Client: Which surface does my minibinder cover on this Pseudomonas lipoprotein?

Target: MLKKMSSLFCLVLFAFALSGCGDDKGQEFVGRWTGENKTRMGKPTYVMDISKDGEVFHINLETTADIVGYGKMKKDLQRLEAKAESDSVLSMAGGLATMRLEGKVIHFDGTTYSRSK

Starting binder: SMSAKEIEITLKEIKEILENDADELTLGMLYVIRKVLDEIKEDIKKLSGEEAERLFELYKEVKKLNEKYIVIRKIKNALQ

The predicted pose of the binder on its target:
Amino acid sequence: MLKKMSSLFCLVLFAFALSGCGDDKGQEFVGRWTGENKTRMGKPTYVMDISKDGEVFHINLETTADIVGYGKMKKDLQRLEAKAESDSVLSMAGGLATMRLEGKVIHFDGTTYSRSK
Amino acid sequence: SMSAKEIEITLKEIKEILENDADELTLGMLYVIRKVLDEIKEDIKKLSGEEAERLFELYKEVKKLNEKYIVIRKIKNALQ
């Protein structure tokens, strides 16, 4: 009895650990997203690469712009971390508010992003 | 490596953008400006004399303004 219960207990713990990676909240954010603006200072473009590692989302935000008349397009890369508040909302630890998935687009920081690839 | 004249023109253009058009600046755009300012700082270090000191004071003013708007934008995004 006890030996059989111990074996079942280990199997349950193993299965629970495998399926206990838990919540797939925010999985639809994962991927590569592109956006752009038109401003009086030019047309900046953005690429977000979003990946999920457990409950943490990693966002690589690349901005390309020539908004200062420097004469060259400049690229900046920011690495951000977020967690899912729901299937449609990520909240960021770095002081960026929220990223919202609506249909097939992401809304973030005044910019609309579409999935690429 | 920018000349002193190019540095001054660029700093004044950035300042004008930050003073007049900050509400159109996304975080990504503000971070690009920060990157340009960091490059300008390194170019100023290659200069000497009163010109370098004057340009560095202008750089500090513009850098402080850009960092202020980064914070403001982050707060606005956090309050939505």

Consultant: It covers a face of strands bearing target Y46, T63 and Q78, bordered by loops carrying R40 and M41, I67 to Y70, and D109. The binder's second helix lies across the strands, while its first and third reach the loops. All structures and outcomes here are predictions, with no binding measurements behind them.

Client: Is predicted binding diminished in a mutant with the binder substitutions D21Y and V32H?

Consultant: Yes, it is expected to be greatly diminished. Binder D21 originally forms a salt bridge with target R40, and V32 rests against target T63. Tyrosine removes that charge and histidine adds polarity, but the mutant has no reliable placement to show which matters.

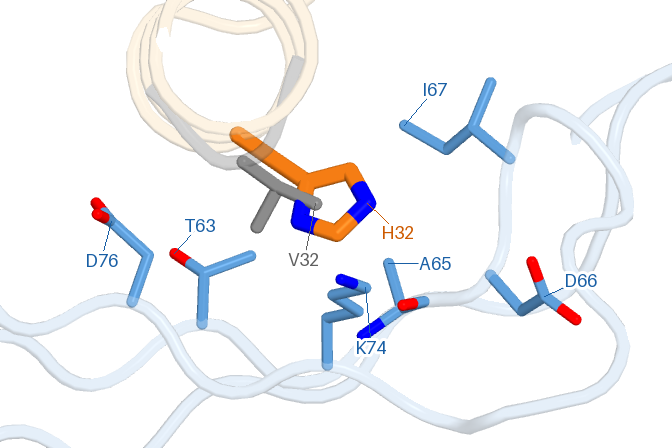
Binder V32H near target T63, A65 and I67, with the old side chain gray, the new one orange and target residues blue. In every panel, a dashed line is a polar contact in that particular model; the text follows the consensus of the predictions, so the two can differ.

Client: Relative to the start, would T26H with N77M be expected to raise or lower binding?

Consultant: Lower it, most likely. In the binder's loop, H26 trades a hydrogen bond to target Y46 for bonds to D109 and Y113. On the third helix, M77 touches target F108 but loses asparagine's hydrogen bond to D109. The gains apparently fail to cover the losses.

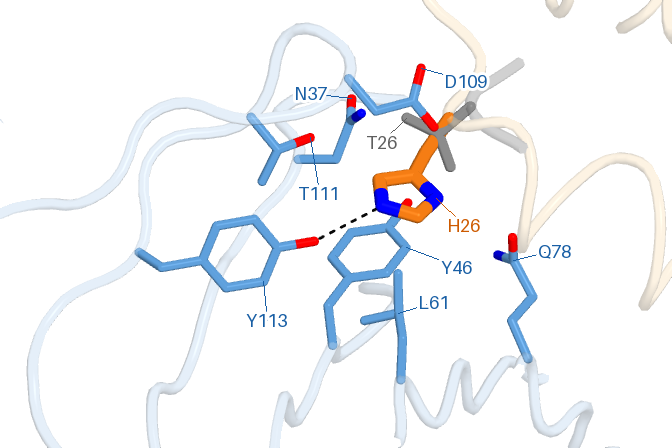
Binder T26H among target Y46, D109 and Y113.

Client: How would modelled binding shift with E24F, Y31L, V32Y and N77V?

Consultant: It would likely weaken sharply. The new residues at 24 and 77 cannot make the original side-chain hydrogen bonds to the target's R40 backbone and D109. With no trustworthy bound arrangement, though, the fall cannot be traced to one substitution.

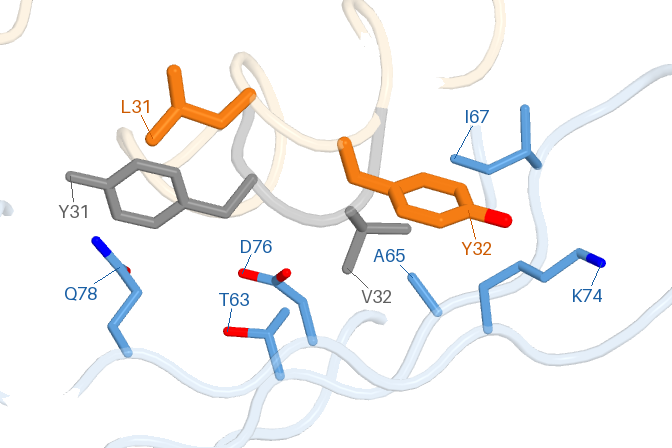
Binder V32Y and Y31L near target T63, D76 and Q78.

Client: Is computed binding diminished with Y31R, R73A, N77E and Q80D?

Consultant: Yes, it is predicted to fall. Binder R31 gains a salt bridge to target D76, and D80 a hydrogen bond to target T98. However, A73 gives up the salt bridge to target D109, and E77 brings a negative charge beside it. Exchanging attraction for repulsion plausibly outweighs the gains.

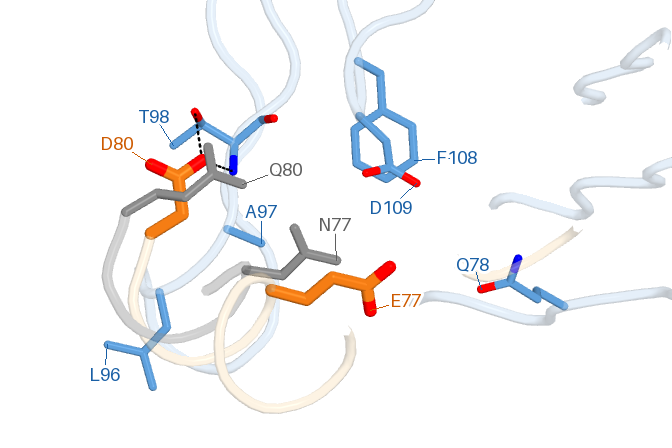
Binder N77E and Q80D near target T98 and D109, with the old binder laid onto the new pose.

Client: Would V32W, K35W, V36L and K74L be predicted to raise or lower binding?

Consultant: Probably lower it. Binder W32 spreads over target T63, A65, I67 and their neighbours, and L36 reaches target V68, while L74 remains peripheral. W35 loses lysine's hydrogen bond to the target's K75 backbone. Broader contact is no guarantee of improvement, and the cause is unclear.

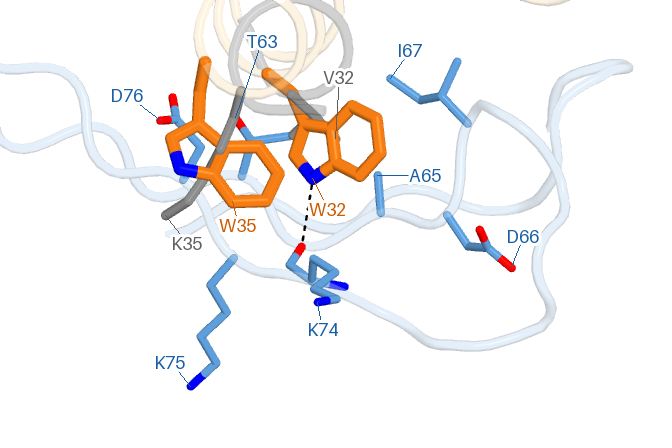
Binder V32W and K35W beside target T63, I67, K74 and D76.

Client: What happens to predicted binding if the binder takes on V32E and R73V?

Consultant: It would likely weaken a great deal. No dependable complex emerges, so I can only infer why: glutamate puts a charge where valine meets target T63, and V73 cannot pair with the charge of target D109.

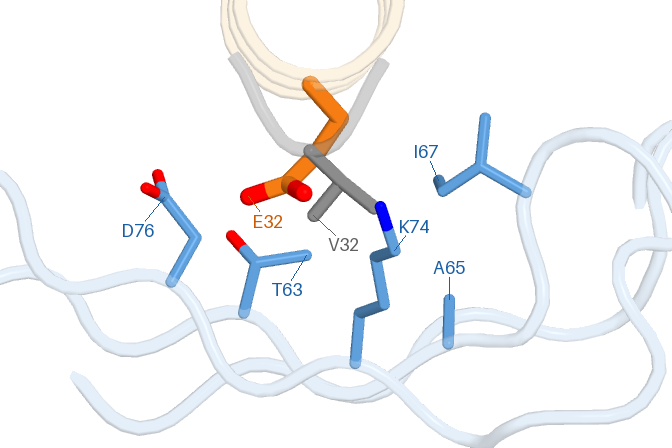
Binder V32E near target T63, K74 and D76.

Client: Are I14F and G28N expected to diminish binding?

Consultant: Yes, that is the prediction. Binder F14 moves its contact from target V68 to M41 and I67. N28 adds a side chain against target L61 and T63, while nearby binder L25, L27 and M29 each lose a contact. Glycine may let this stretch sit more snugly.

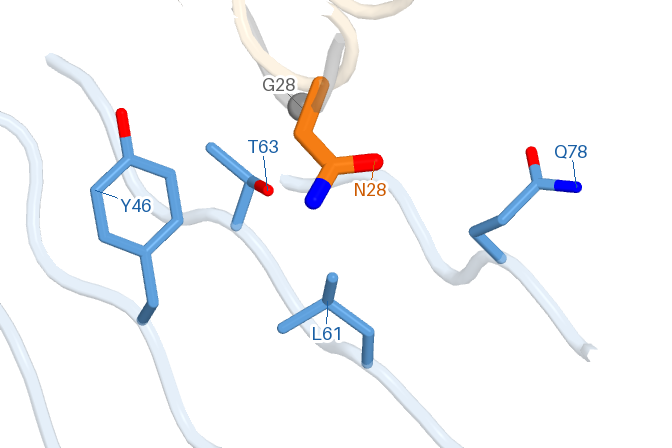
Binder G28N facing target Y46, L61, T63 and Q78.

Client: Would M29F alone be expected to raise or lower binding?

Consultant: Raise it, most likely, making this the best design so far. On the second helix, phenylalanine keeps methionine's contacts with target P44 and I67, leaves T39, and adds G42 and A65. A rigid, flat ring probably fills this largely nonpolar patch better than a flexible chain.

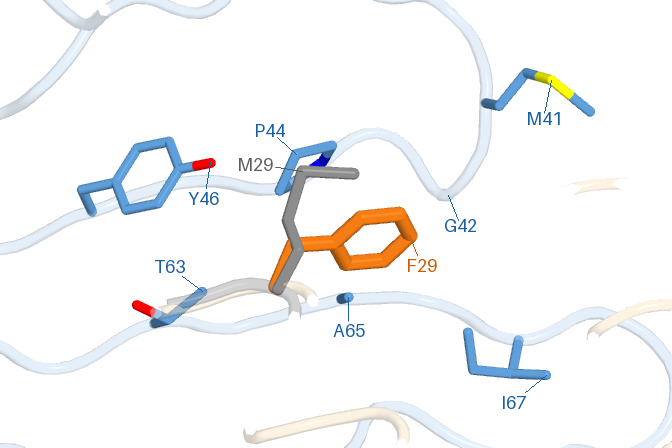
Binder M29F among target G42, P44, A65 and I67.

Client: With F29 kept, how would L25Y and T26P shift predicted binding?

Consultant: It would probably strengthen, so both carry forward. Binder L25 has no steady partner at this stage, whereas tyrosine reaches target T39. Proline gives up the hydrogen bond to target Y46 but still leans on its ring, and also on D109. It may stiffen the binder's loop too, though the credit cannot be divided.

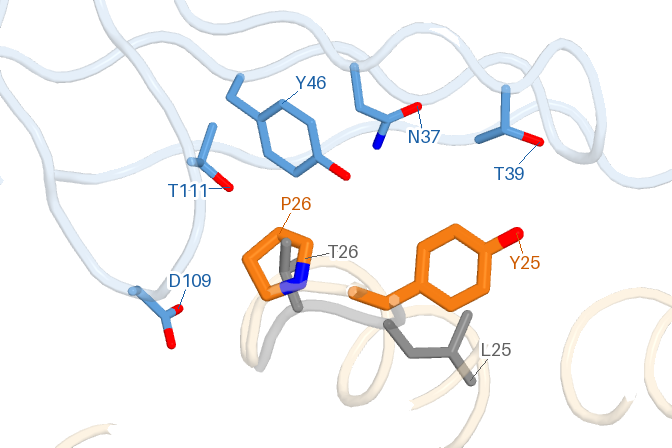
Binder T26P and L25Y near target T39, Y46 and D109.

Client: Is modelled binding diminished when that design takes on E13R, Y25L, F29E and Y31F?

Consultant: Yes, severely, according to the prediction. Binder R13 brings a positive charge near target R40, and E29 replaces the ring on the nonpolar patch, hydrogen bonding to target N37, T39 and Y46. The binder shifts and sheds contacts with target V68 to Y70. The new bonds may not repay the cost of stripping water from glutamate.

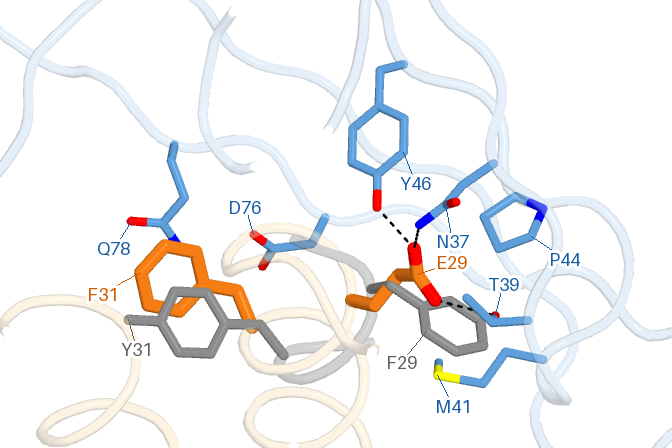
Binder F29E and Y31F near target N37, T39, Y46 and Q78.

Client: Are T10L, I14R, I17D and E39D predicted to raise or lower binding?

Consultant: They are expected to raise it, and all four join the best design so far. Binder R14 extends from target I67 to M41 and V68, and hydrogen bonds to the V68 backbone. L10 lies against target G69 and Y70 without threonine's hydrogen bonds. D17 still meets target M41, and D39 keeps target Y70 and K74. The first helix may fit the loops better, but no substitution is isolated.

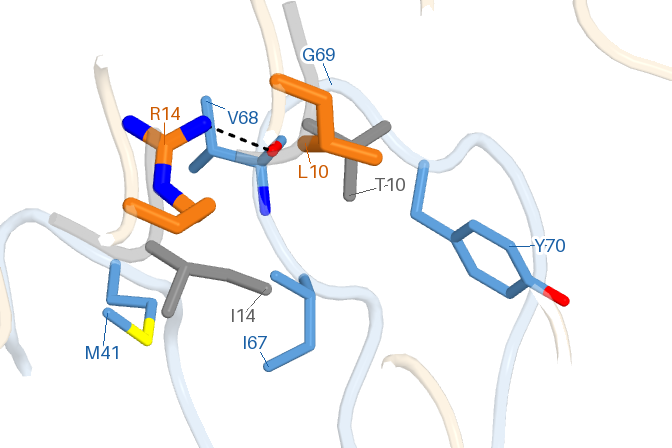
Binder T10L and I14R against target M41 and I67 to Y70.

Client: From there, how would D17I, P26S, G28S and Y69R shift computed binding?

Consultant: It would likely weaken. Binder S26 hydrogen bonds to target Y46, and S28 to target Q78 and D109, while I17 adds contact with target R40 and R69 finds no steady partner. Meanwhile binder R14 loses packing against target I67 and V68, and binder D21 loses its salt bridge. Local gains seem to cost the fit elsewhere.

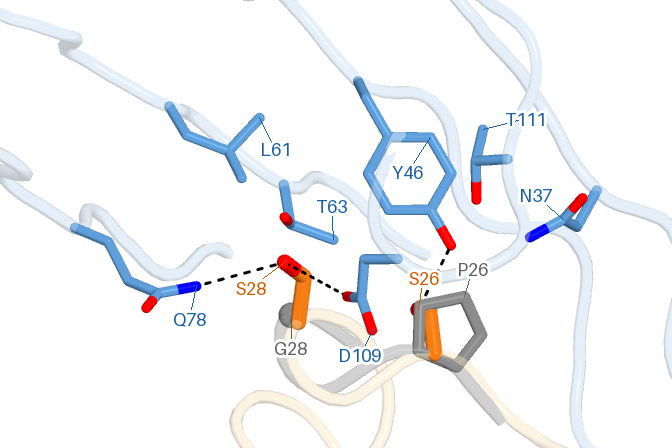
Binder G28S and P26S near target Y46, Q78 and D109.

Client: Is predicted binding diminished in the L10K mutant?

Consultant: Yes, it is expected to drop. Lysine hydrogen bonds to the target's G69 backbone but gives up leucine's close fit against G69 and Y70, and binder R14, Y25 and F29 each lose a contact. Nonpolar coverage of this loop appears worth more than that bond.

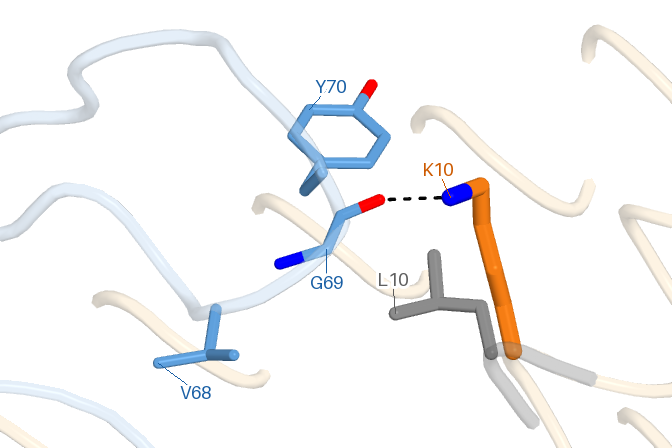
Binder L10K beside target V68, G69 and Y70.

Client: Would D21E with K35L be expected to raise or lower binding?

Consultant: Neither; it would likely stay about the same, and they are not kept. Binder E21 exchanges the salt bridge with target R40 for a bond to its backbone, while binder D17 takes over the bridge. L35 still touches target D76 without lysine's salt bridge or its bond to the K75 backbone, so those links look dispensable here.

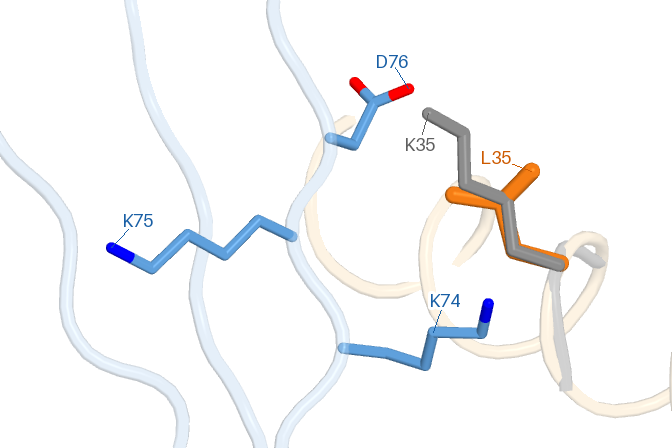
Binder K35L near target K74, K75 and D76.

Client: How would modelled binding respond to Y25A and R73K?

Consultant: It would probably weaken. Alanine is too short to keep tyrosine's hold on target T39 and M41. Binder K73 preserves the salt bridge to target D109 but lacks arginine's hydrogen bond to its backbone. Either loss could contribute.

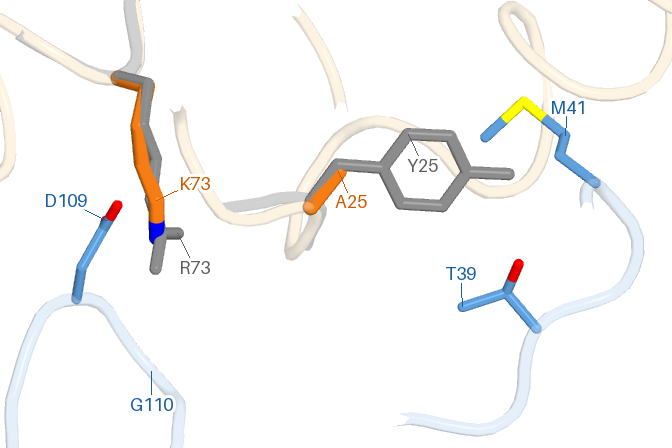
Binder R73K and Y25A with target T39, M41 and D109.

Client: Is computed binding diminished with P26Y and V36N?

Consultant: Yes, a large drop is predicted. Binder Y26 leaves target Y46 for N37, D109 and G110. N36 loses target K74 and sets a polar amide against I67 and Y70. A compact residue may suit the first site, and a nonpolar one the second.

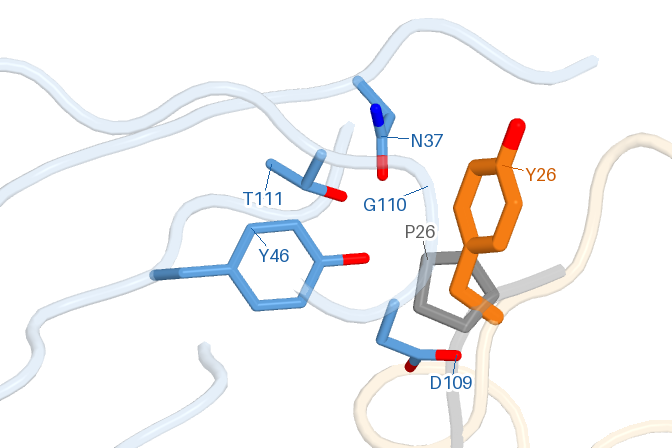
Binder P26Y among target N37, Y46, D109 and G110.

Client: Would L27I and F29L be predicted to raise or lower binding?

Consultant: Lower it considerably, most likely. Binder I27 keeps the backbone hydrogen bond to target D109. L29 holds target T39, M41 and P44 but misses G42, A65 and I67, which the ring reaches. That agrees with the earlier gain from phenylalanine, although I27 may share responsibility.

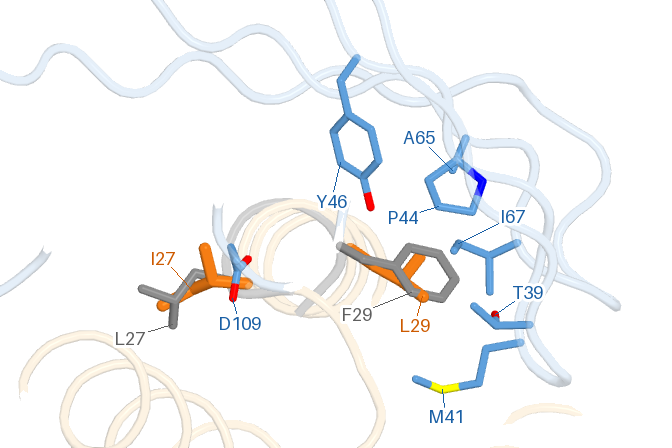
Binder F29L and L27I near target P44, A65, I67 and D109.

Client: How would R14K shift predicted binding?

Consultant: It would probably not shift, so arginine stays. Lysine loses the packing against target I67 and V68 but retains the M41 contact and the hydrogen bond to the V68 backbone. A long side chain ending in a donor seems sufficient.

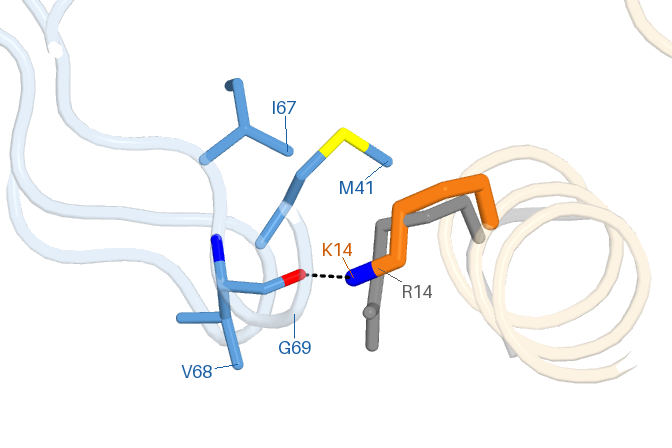
Binder R14K beside target M41, I67 and V68.

Client: Do D21R and N77E diminish modelled binding?

Consultant: Yes, they are expected to. Binder R21 cannot pair with target R40, although binder D17 steps in. E77 replaces a hydrogen bond to target D109 with a like charge. Both mutants containing E77 fare worse, which suggests repulsion without isolating it.

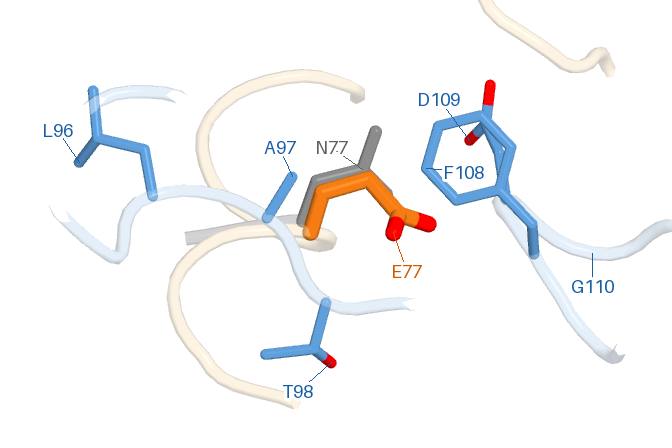
Binder N77E near target A97, F108 and D109.

Client: Which design is best overall?

Consultant: The one combining M29F, L25Y, T26P, T10L, I14R, I17D and E39D. It is predicted to bind far better than the start, with a confidently modelled interface.

Final binder: SMSAKEIEILLKERKEDLENDADEYPLGFLYVIRKVLDDIKEDIKKLSGEEAERLFELYKEVKKLNEKYIVIRKIKNALQ

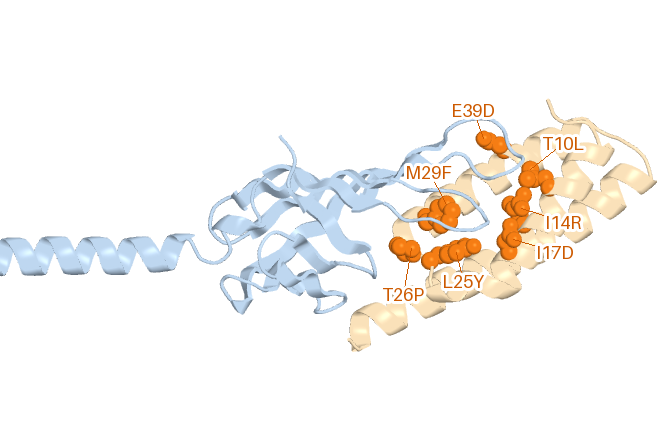
The final complex, with the target pale blue, the binder pale orange and side chains differing from the start as orange spheres.

Client: What does this target want from a binder?

Consultant: The predictions favor an aromatic ring at binder position 29, over target P44, A65 and I67, and leucine rather than lysine at 10, against target G69 and Y70. At 14, either arginine or lysine can bond to the target's V68 backbone. Single substitutions support these choices.

Less certainly, combined substitutions favor binder Y25 against target T39 and M41, compact P26 against target Y46, glycine at 28, and valines at 32 and 36. Target D109 appears best served by binder R73 and a neutral donor at 77. The best design also pairs binder acids with target R40 and K74.

The predictions argue against an acid at 77, losing the positive charge at 73, glutamate or leucine at 29, and large rings at 26 or 32. Extra hydrogen bonds are not enough on their own, since several mutants gain them while losing close contact elsewhere and are predicted to bind less well.